Side-chain replacements in a minibinder against an aryl-sulfate sulfotransferase

The target was an aryl-sulfate sulfotransferase from Phyllobacteriaceae.

Target sequence: MNGPAGPAPQSGSPQSGSIVRKRSISIRGHATSFSLEDAFFEIVEAIARQRGISLAALVAEIDDNRDKRANLSSALRLHALEWVKSGGRIEE

Starting binder sequence: SLDEKLEALRAAATRFIDAVKSGIIPKFFRPEEGEEKYSPEAISIYKEQVKALTDLLNAWLNQ

Folding the sequences together gives this model.
């Protein structure tokens, strides 16, 4: 994970931001996975925080309402982009 | 300055959405399936726009 010089500072590092990472969460007792780049994932987390709900609750909502032709990862990416475009703010 | 960073992020998101609408990036682009499924141009533009989003988010969050 880290280089040979001991633990690199992982927090705040953007160097792998375009890499798609698989993520798993539990929704109503069921493991659910999706794959997102860090940038999209951070936006999704910001949306959940601003709404005062858990990440799992937000993902479940998007999954329930998504176009069934889109997989969950694509729905999450689109949701993040539309939120930012329509004036979403990471504030408070 | 916070408003400027938000506007830059919004502009980057708009460019992404426009690339999807124009067909430069397929609407259901799935980079996790491997780059062989998409044109090199679509992959390059997608990666550039993800990097721009990441850079703006990190600048914003590290204030």

All structures and effects described here were computed, and none was measured in an experiment.

1. Leu57Val, in the binder's second helix, raised predicted affinity. Leucine had rested against Ala39 and Ile43 on a target helix, and valine kept these partners while adding Glu42. Elsewhere, binder Arg30 and Thr54 gained hydrogen bonds to the target backbone at Arg69 and Gly17, respectively, although binder Trp60 lost contact with target Arg89. The shorter hydrophobic side chain may have let the helix settle closer. This variant became the baseline.

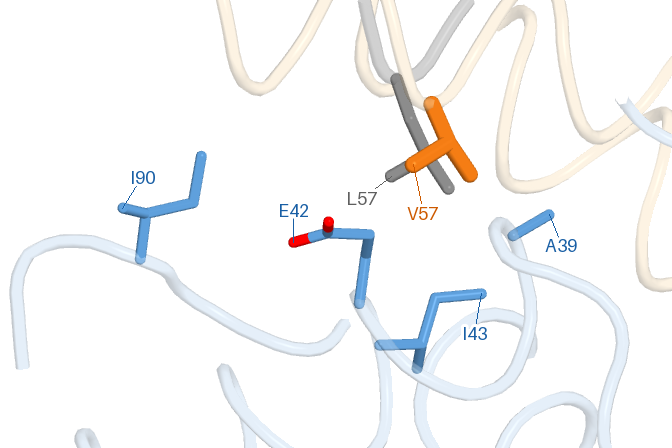
Leu57Val beside target Ala39, Glu42, Ile43 and Ile90, with the old side chain in gray, the new one in orange and target residues in blue. These views use one predicted model apiece and draw its polar contacts as dashes; some don't hold up in repeat predictions, and the text doesn't count them.

2. Arg10Leu and Thr14Asp, both in the first helix, were together predicted to be strongly deleterious. In the baseline, binder Arg10 lay against target Lys85, which binder Thr14 only grazed. The variant could not be placed reliably on the target, so its contacts were unknown and the trial did not apportion the loss. Neither replacement was kept.

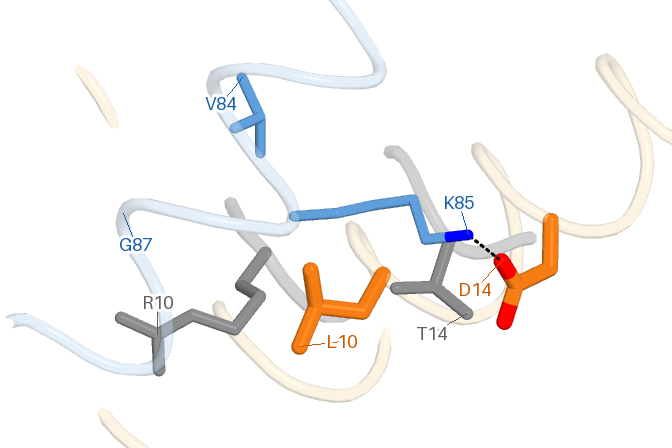
Arg10Leu and Thr14Asp with target Val84, Lys85 and Gly87.

3. With Lys27Trp and Phe28Trp in the binder's loop, predicted affinity fell. Lys27 had placed its positive charge near target Arg69, and Trp27 lay against that arginine instead. However, Phe28 had covered target Asp67, Arg69 and Ala70, whereas Trp28 found no lasting partner. Binder Arg10 also lost contact with target Lys85. The large rings may have fitted poorly along this target loop, and the baseline stood.

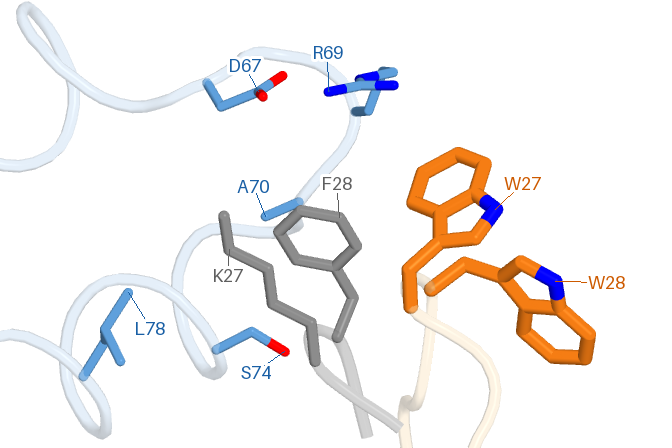
Lys27Trp and Phe28Trp with target Asp67, Arg69, Ala70, Ser74 and Leu78.

4. Arg30Lys in the loop and Leu61Lys in the second helix were jointly predicted to be neutral. Binder Lys30 still touched target Asn71 but lacked the arginine's hydrogen bond to the backbone of target Arg69. Binder Lys61 kept the leucine's contact with target Glu42 and added a salt bridge to it. The gain and loss may have cancelled, or both may have mattered little. The pair was not carried forward.

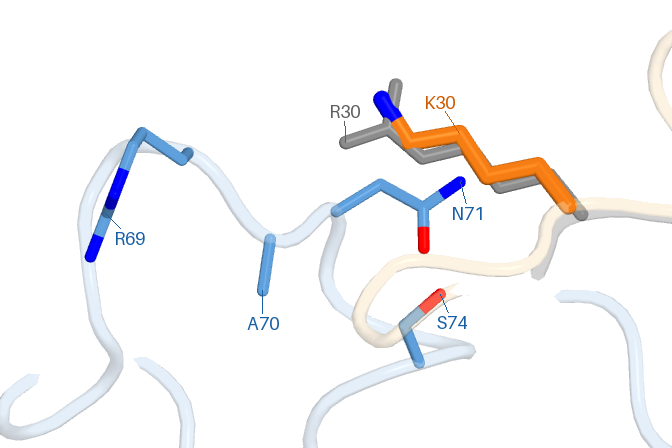
Arg30Lys with target Arg69, Ala70, Asn71 and Ser74.

5. Lys27Leu, in the loop, lowered predicted affinity. It removed the like charge near target Arg69, and the leucine met target Leu78 while its backbone formed a hydrogen bond to target Ser74. Farther along the loop, binder Pro31 parted from target Arg77, and binder Glu32 lost both its salt bridge to that arginine and its contact with target Ser35. The local gains apparently came at the expense of the rest of the loop, and the baseline was retained.

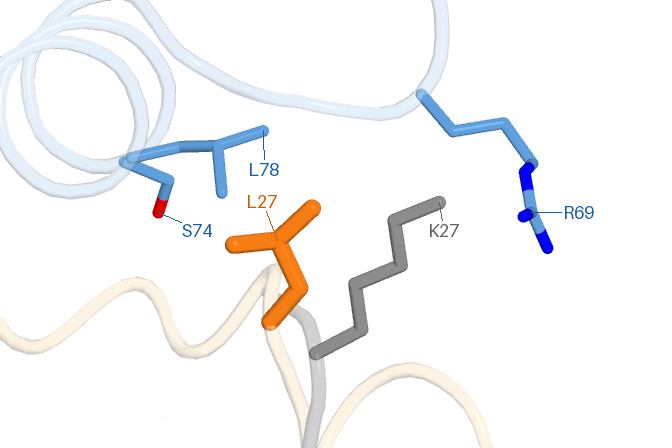
Lys27Leu with target Arg69, Ser74 and Leu78.

6. Arg10Asn, in the first helix, made predicted affinity far lower. The arginine had lain along target Lys85, and without it no dependable complex was modelled. As the only replacement in the trial, it showed that position 10 was sensitive in its own right. Asparagine is polar but short and uncharged, which suggested that the site needed arginine's reach, its charged tip or both. Arg10 stayed.

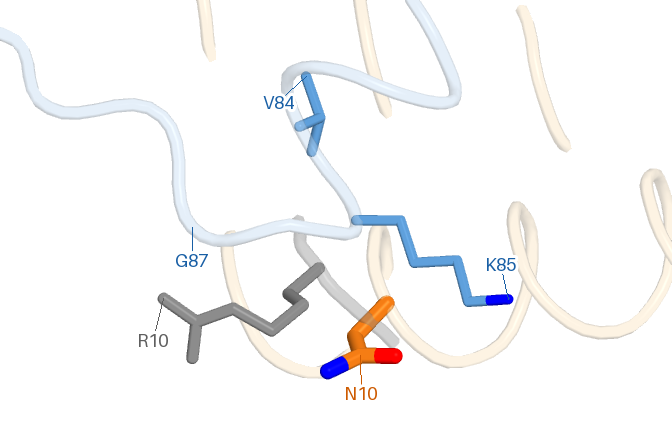
Arg10Asn, overlaid on the earlier design's pose, with target Val84, Lys85 and Gly87.

7. Leu6Ile, near the start of the first helix, left predicted affinity essentially unchanged. Leucine had only brushed target Ile90, whereas isoleucine leaned on the neighbouring Arg89. Exchanging these similar hydrophobic side chains beside the target's C-terminal tail seemed to matter little, and the baseline kept Leu6.

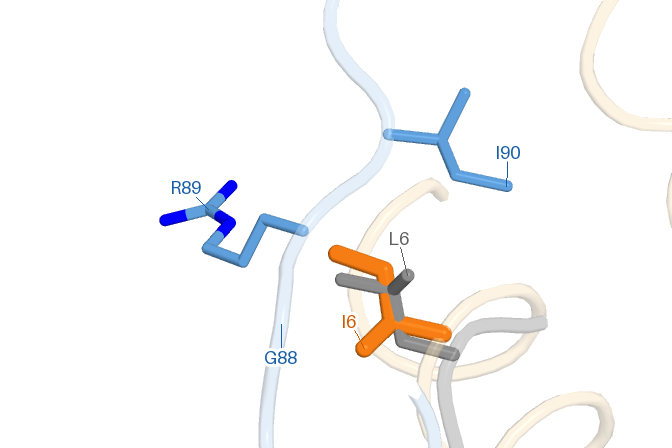
Leu6Ile with target Gly88, Arg89 and Ile90.

8. After Leu53Ala and Leu56Tyr in the second helix, predicted affinity rose sharply. Binder Leu53 had touched target Ala39 and Phe40, of which alanine retained Phe40. Binder Leu56 had lacked a consistent partner, but tyrosine lay against target Ile90 and formed a hydrogen bond to its backbone. The binder also shifted on the target. Its Asp3 gained a salt bridge to target Arg89, its Leu6 met the same residue, and its Arg10 exchanged contact with target Lys85 for a hydrogen bond to the backbone of target Val84. Binder Ala13 and Phe16 moved off target Val84 and Phe40, respectively. Less bulk at position 53 may have permitted the shift while the tyrosine secured the target's tail, but neither replacement was tested alone. Both entered the baseline.

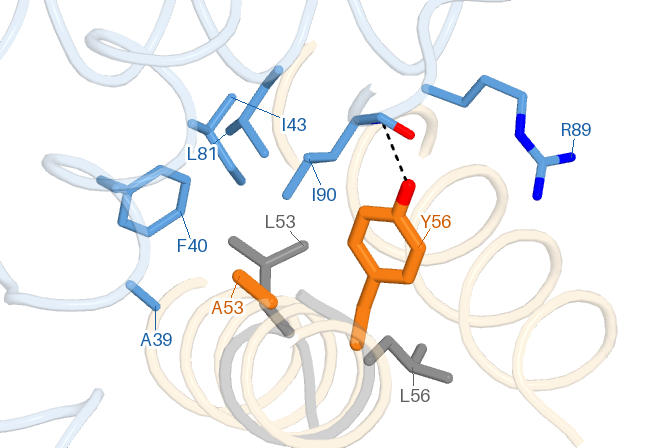
Leu53Ala and Leu56Tyr with target Ala39, Phe40, Ile43, Leu81, Arg89 and Ile90.

9. Asp3Glu, in the first helix, was expected neither to help nor to hurt. Glutamate preserved the aspartate's salt bridge to target Arg89, as might be expected of a side chain with the same charge. Binder Trp60 lost a hydrogen bond to the backbone of target Glu91 at no evident cost. The baseline was unchanged.

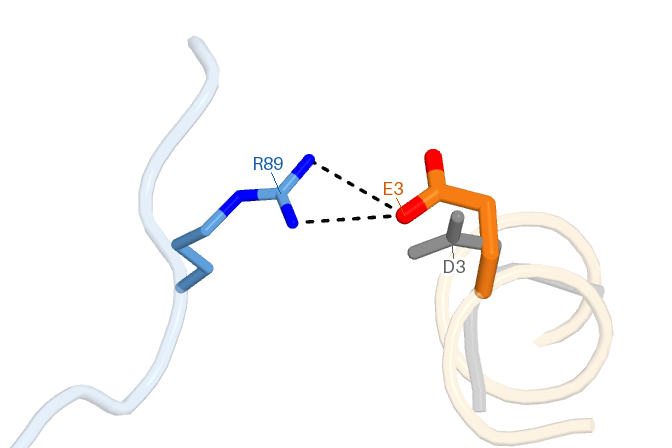
Asp3Glu with target Arg89.

10. Ala13Leu in the first helix, combined with Val57Asn in the second, caused a steep fall in predicted affinity. Binder Ala13 had sat against target Leu81, and binder Val57 against target Ala39, Glu42 and Ile43. The variant had no well-defined position on the target. Leucine may have crowded a space suited to a methyl group, or asparagine may have brought an unsatisfied amide onto a largely hydrophobic patch. The trial could not distinguish these possibilities, and both replacements were dropped.

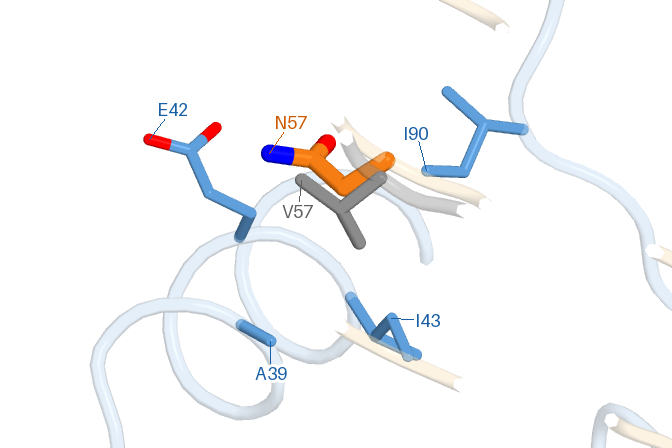
Val57Asn, overlaid on the earlier design's pose, with target Ala39, Glu42, Ile43 and Ile90.

11. Phe28Asn, in the loop, was predicted to be beneficial. In this baseline the phenylalanine only skimmed target Arg69, Ala70 and Asn71, whereas asparagine formed a hydrogen bond to Asn71. The gain came even though binder Lys21 approached the like charge of target Lys85 and binder Trp60 lost its bond to the backbone of target Glu91. A small polar side chain probably suited this site better than a loosely held ring, consistent with the unengaged Trp28 of trial 3. Asn28 was carried forward.

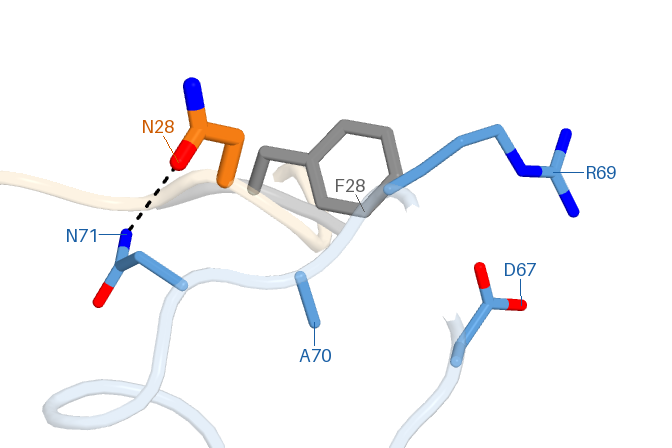
Phe28Asn with target Asp67, Arg69, Ala70 and Asn71.

12. Arg10Val in the first helix and Pro31Asp in the loop were together expected to hurt greatly. Binder Arg10 by now formed hydrogen bonds to the target backbone at Val84, Gly87 and Gly88, where a helix gives way to the tail, while binder Pro31 had no persistent contact. No trustworthy arrangement emerged for the variant. A valine side chain cannot donate hydrogen bonds, so in view of trial 6 the loss of arginine was the likelier cause, although Asp31 may have contributed. The pair was discarded.

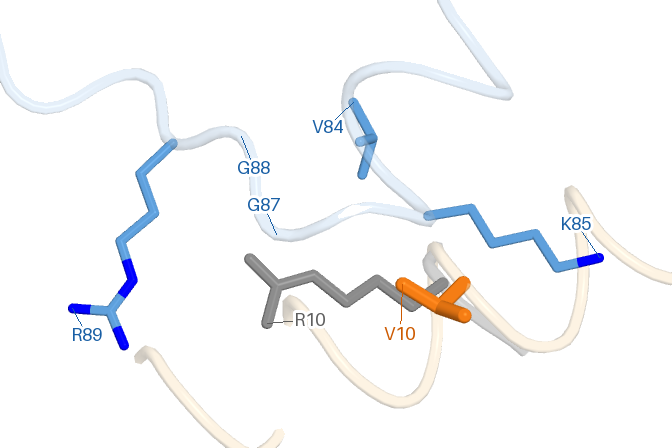
Arg10Val with target Val84, Lys85, Gly87, Gly88 and Arg89.

13. With Lys27Leu in the loop and Gln49Ala in the second helix, predicted affinity was higher. Binder Lys27 had touched target Asp67 and Ala70; leucine touched Arg69 and Ala70 and kept the hydrogen bond from its own backbone to target Ser74. Binder Gln49 had pressed on target Phe40, which alanine scarcely reached. Binder Val50 now met that ring and binder Val20 met target Leu78, while binder Ile17 left target Leu81 and binder Lys21 moved away from target Lys85. Because Lys27Leu alone had lowered predicted affinity in trial 5, the gain could have come from Ala49, from the altered setting of the loop or from both. The two replacements joined the baseline.

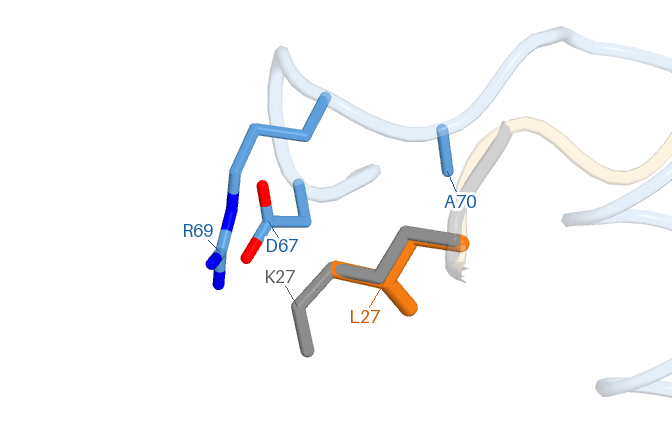
Lys27Leu with target Asp67, Arg69 and Ala70.

14. Trp60Phe, near the end of the second helix, was predicted to be neutral. Tryptophan had rested on target Ile90, and phenylalanine did so too while also touching Glu91 and Glu92. Either ring seemed adequate to cover the isoleucine, and contact with the target's terminal residues apparently added little. Trp60 remained.

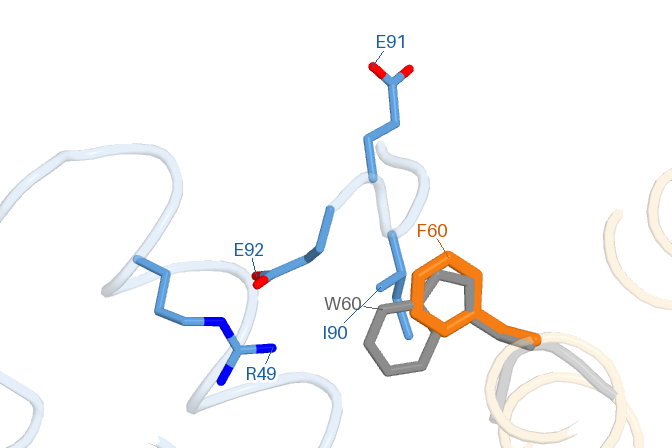
Trp60Phe with target Arg49, Ile90, Glu91 and Glu92.

15. Asp3Phe, in the first helix, made no appreciable difference to predicted affinity. The salt bridge to target Arg89 disappeared and the phenylalanine found no regular partner, while binder Thr54 gained a contact with target Gln15. The ion pair may have contributed little, as is common for those exposed to water. The replacement was not adopted.

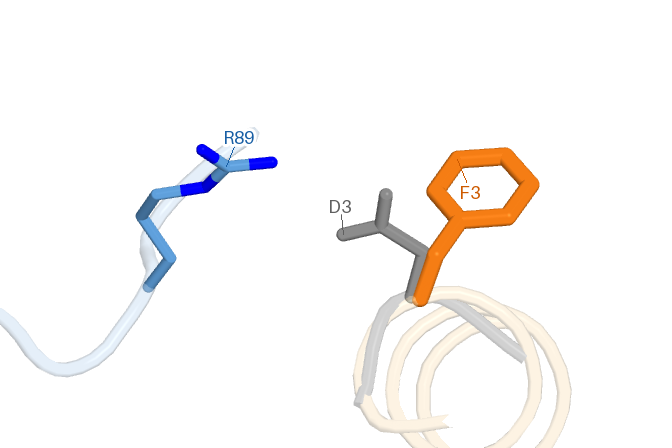
Asp3Phe with target Arg89.

16. Tyr46His and Tyr56Met, both in the second helix, were together predicted to be deleterious. Histidine kept the hydrogen bond to target Glu37 but lost the tyrosine's packing against target Glu37 and Arg77. Methionine reproduced neither the packing nor the backbone hydrogen bond that binder Tyr56 had made with target Ile90. Binder Asn28 also lost its bond to target Asn71. Each tyrosine plausibly served by combining a broad ring with a hydroxyl, although their contributions were not separated. Both were retained.

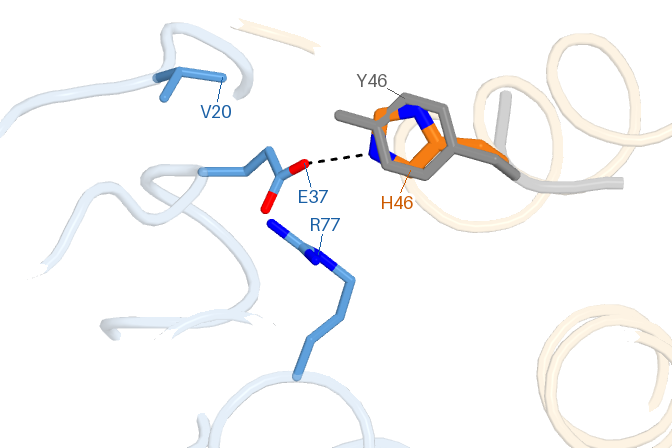
Tyr46His with target Val20, Glu37 and Arg77.

17. With Asp3Leu in the first helix, predicted affinity stayed level. Leucine gave up the salt bridge to target Arg89 and made no sustained contact in its place. Since glutamate and phenylalanine had also been neutral, position 3 appeared tolerant of changes in both charge and size. The baseline kept Asp3.

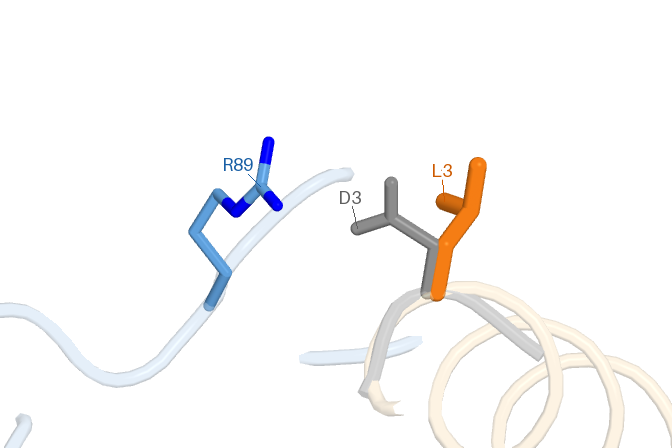
Asp3Leu with target Arg89.

The best design of the series was that of trial 13, carrying Lys27Leu, Phe28Asn, Gln49Ala, Leu53Ala, Leu56Tyr and Leu57Val. Its predicted affinity was far higher than that of the starting binder, and its interface was modelled with confidence.

Final binder sequence: SLDEKLEALRAAATRFIDAVKSGIIPLNFRPEEGEEKYSPEAISIYKEAVKAATDYVNAWLNQ

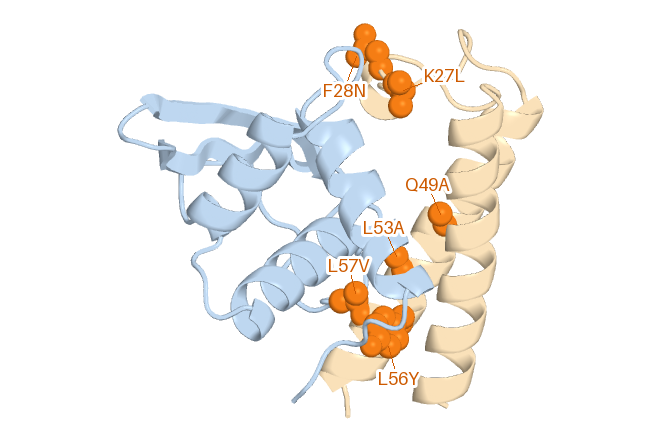
The whole final complex, with the target in pale blue, the binder in pale orange and the side chains that differ from the start as orange spheres.

The predictions favored a binder that held the backbone of the target's C-terminal region. Binder Arg10 bonded to target Val84, Gly87 and Gly88, while binder Tyr56 bonded to and covered target Ile90, accompanied by an aromatic ring at position 60. In the first helix, the nonpolar Leu9, Ala13, Phe16, Ile17 and Val20 lined the target helix from Arg77 to Lys85, though of these only position 13 was varied.

In the second helix, the predictions favored compact nonpolar side chains facing target Ala39, Phe40 and Ile43: valine at 57 and alanine at 49 and 53, each alanine having been tested only as part of a pair. Binder Tyr46 spanned target Glu37 and Arg77. In the loop, asparagine at 28 was preferred as a partner for target Asn71, whereas leucine at 27 was favored only alongside other replacements.

Above all, the predictions argued against removing binder Arg10, since every variant without it had far lower predicted affinity. They also disfavored paired tryptophans at 27 and 28, Leu13 with Asn57, and His46 with Met56. Salt bridges from binder positions 3 and 61 brought no clear predicted benefit.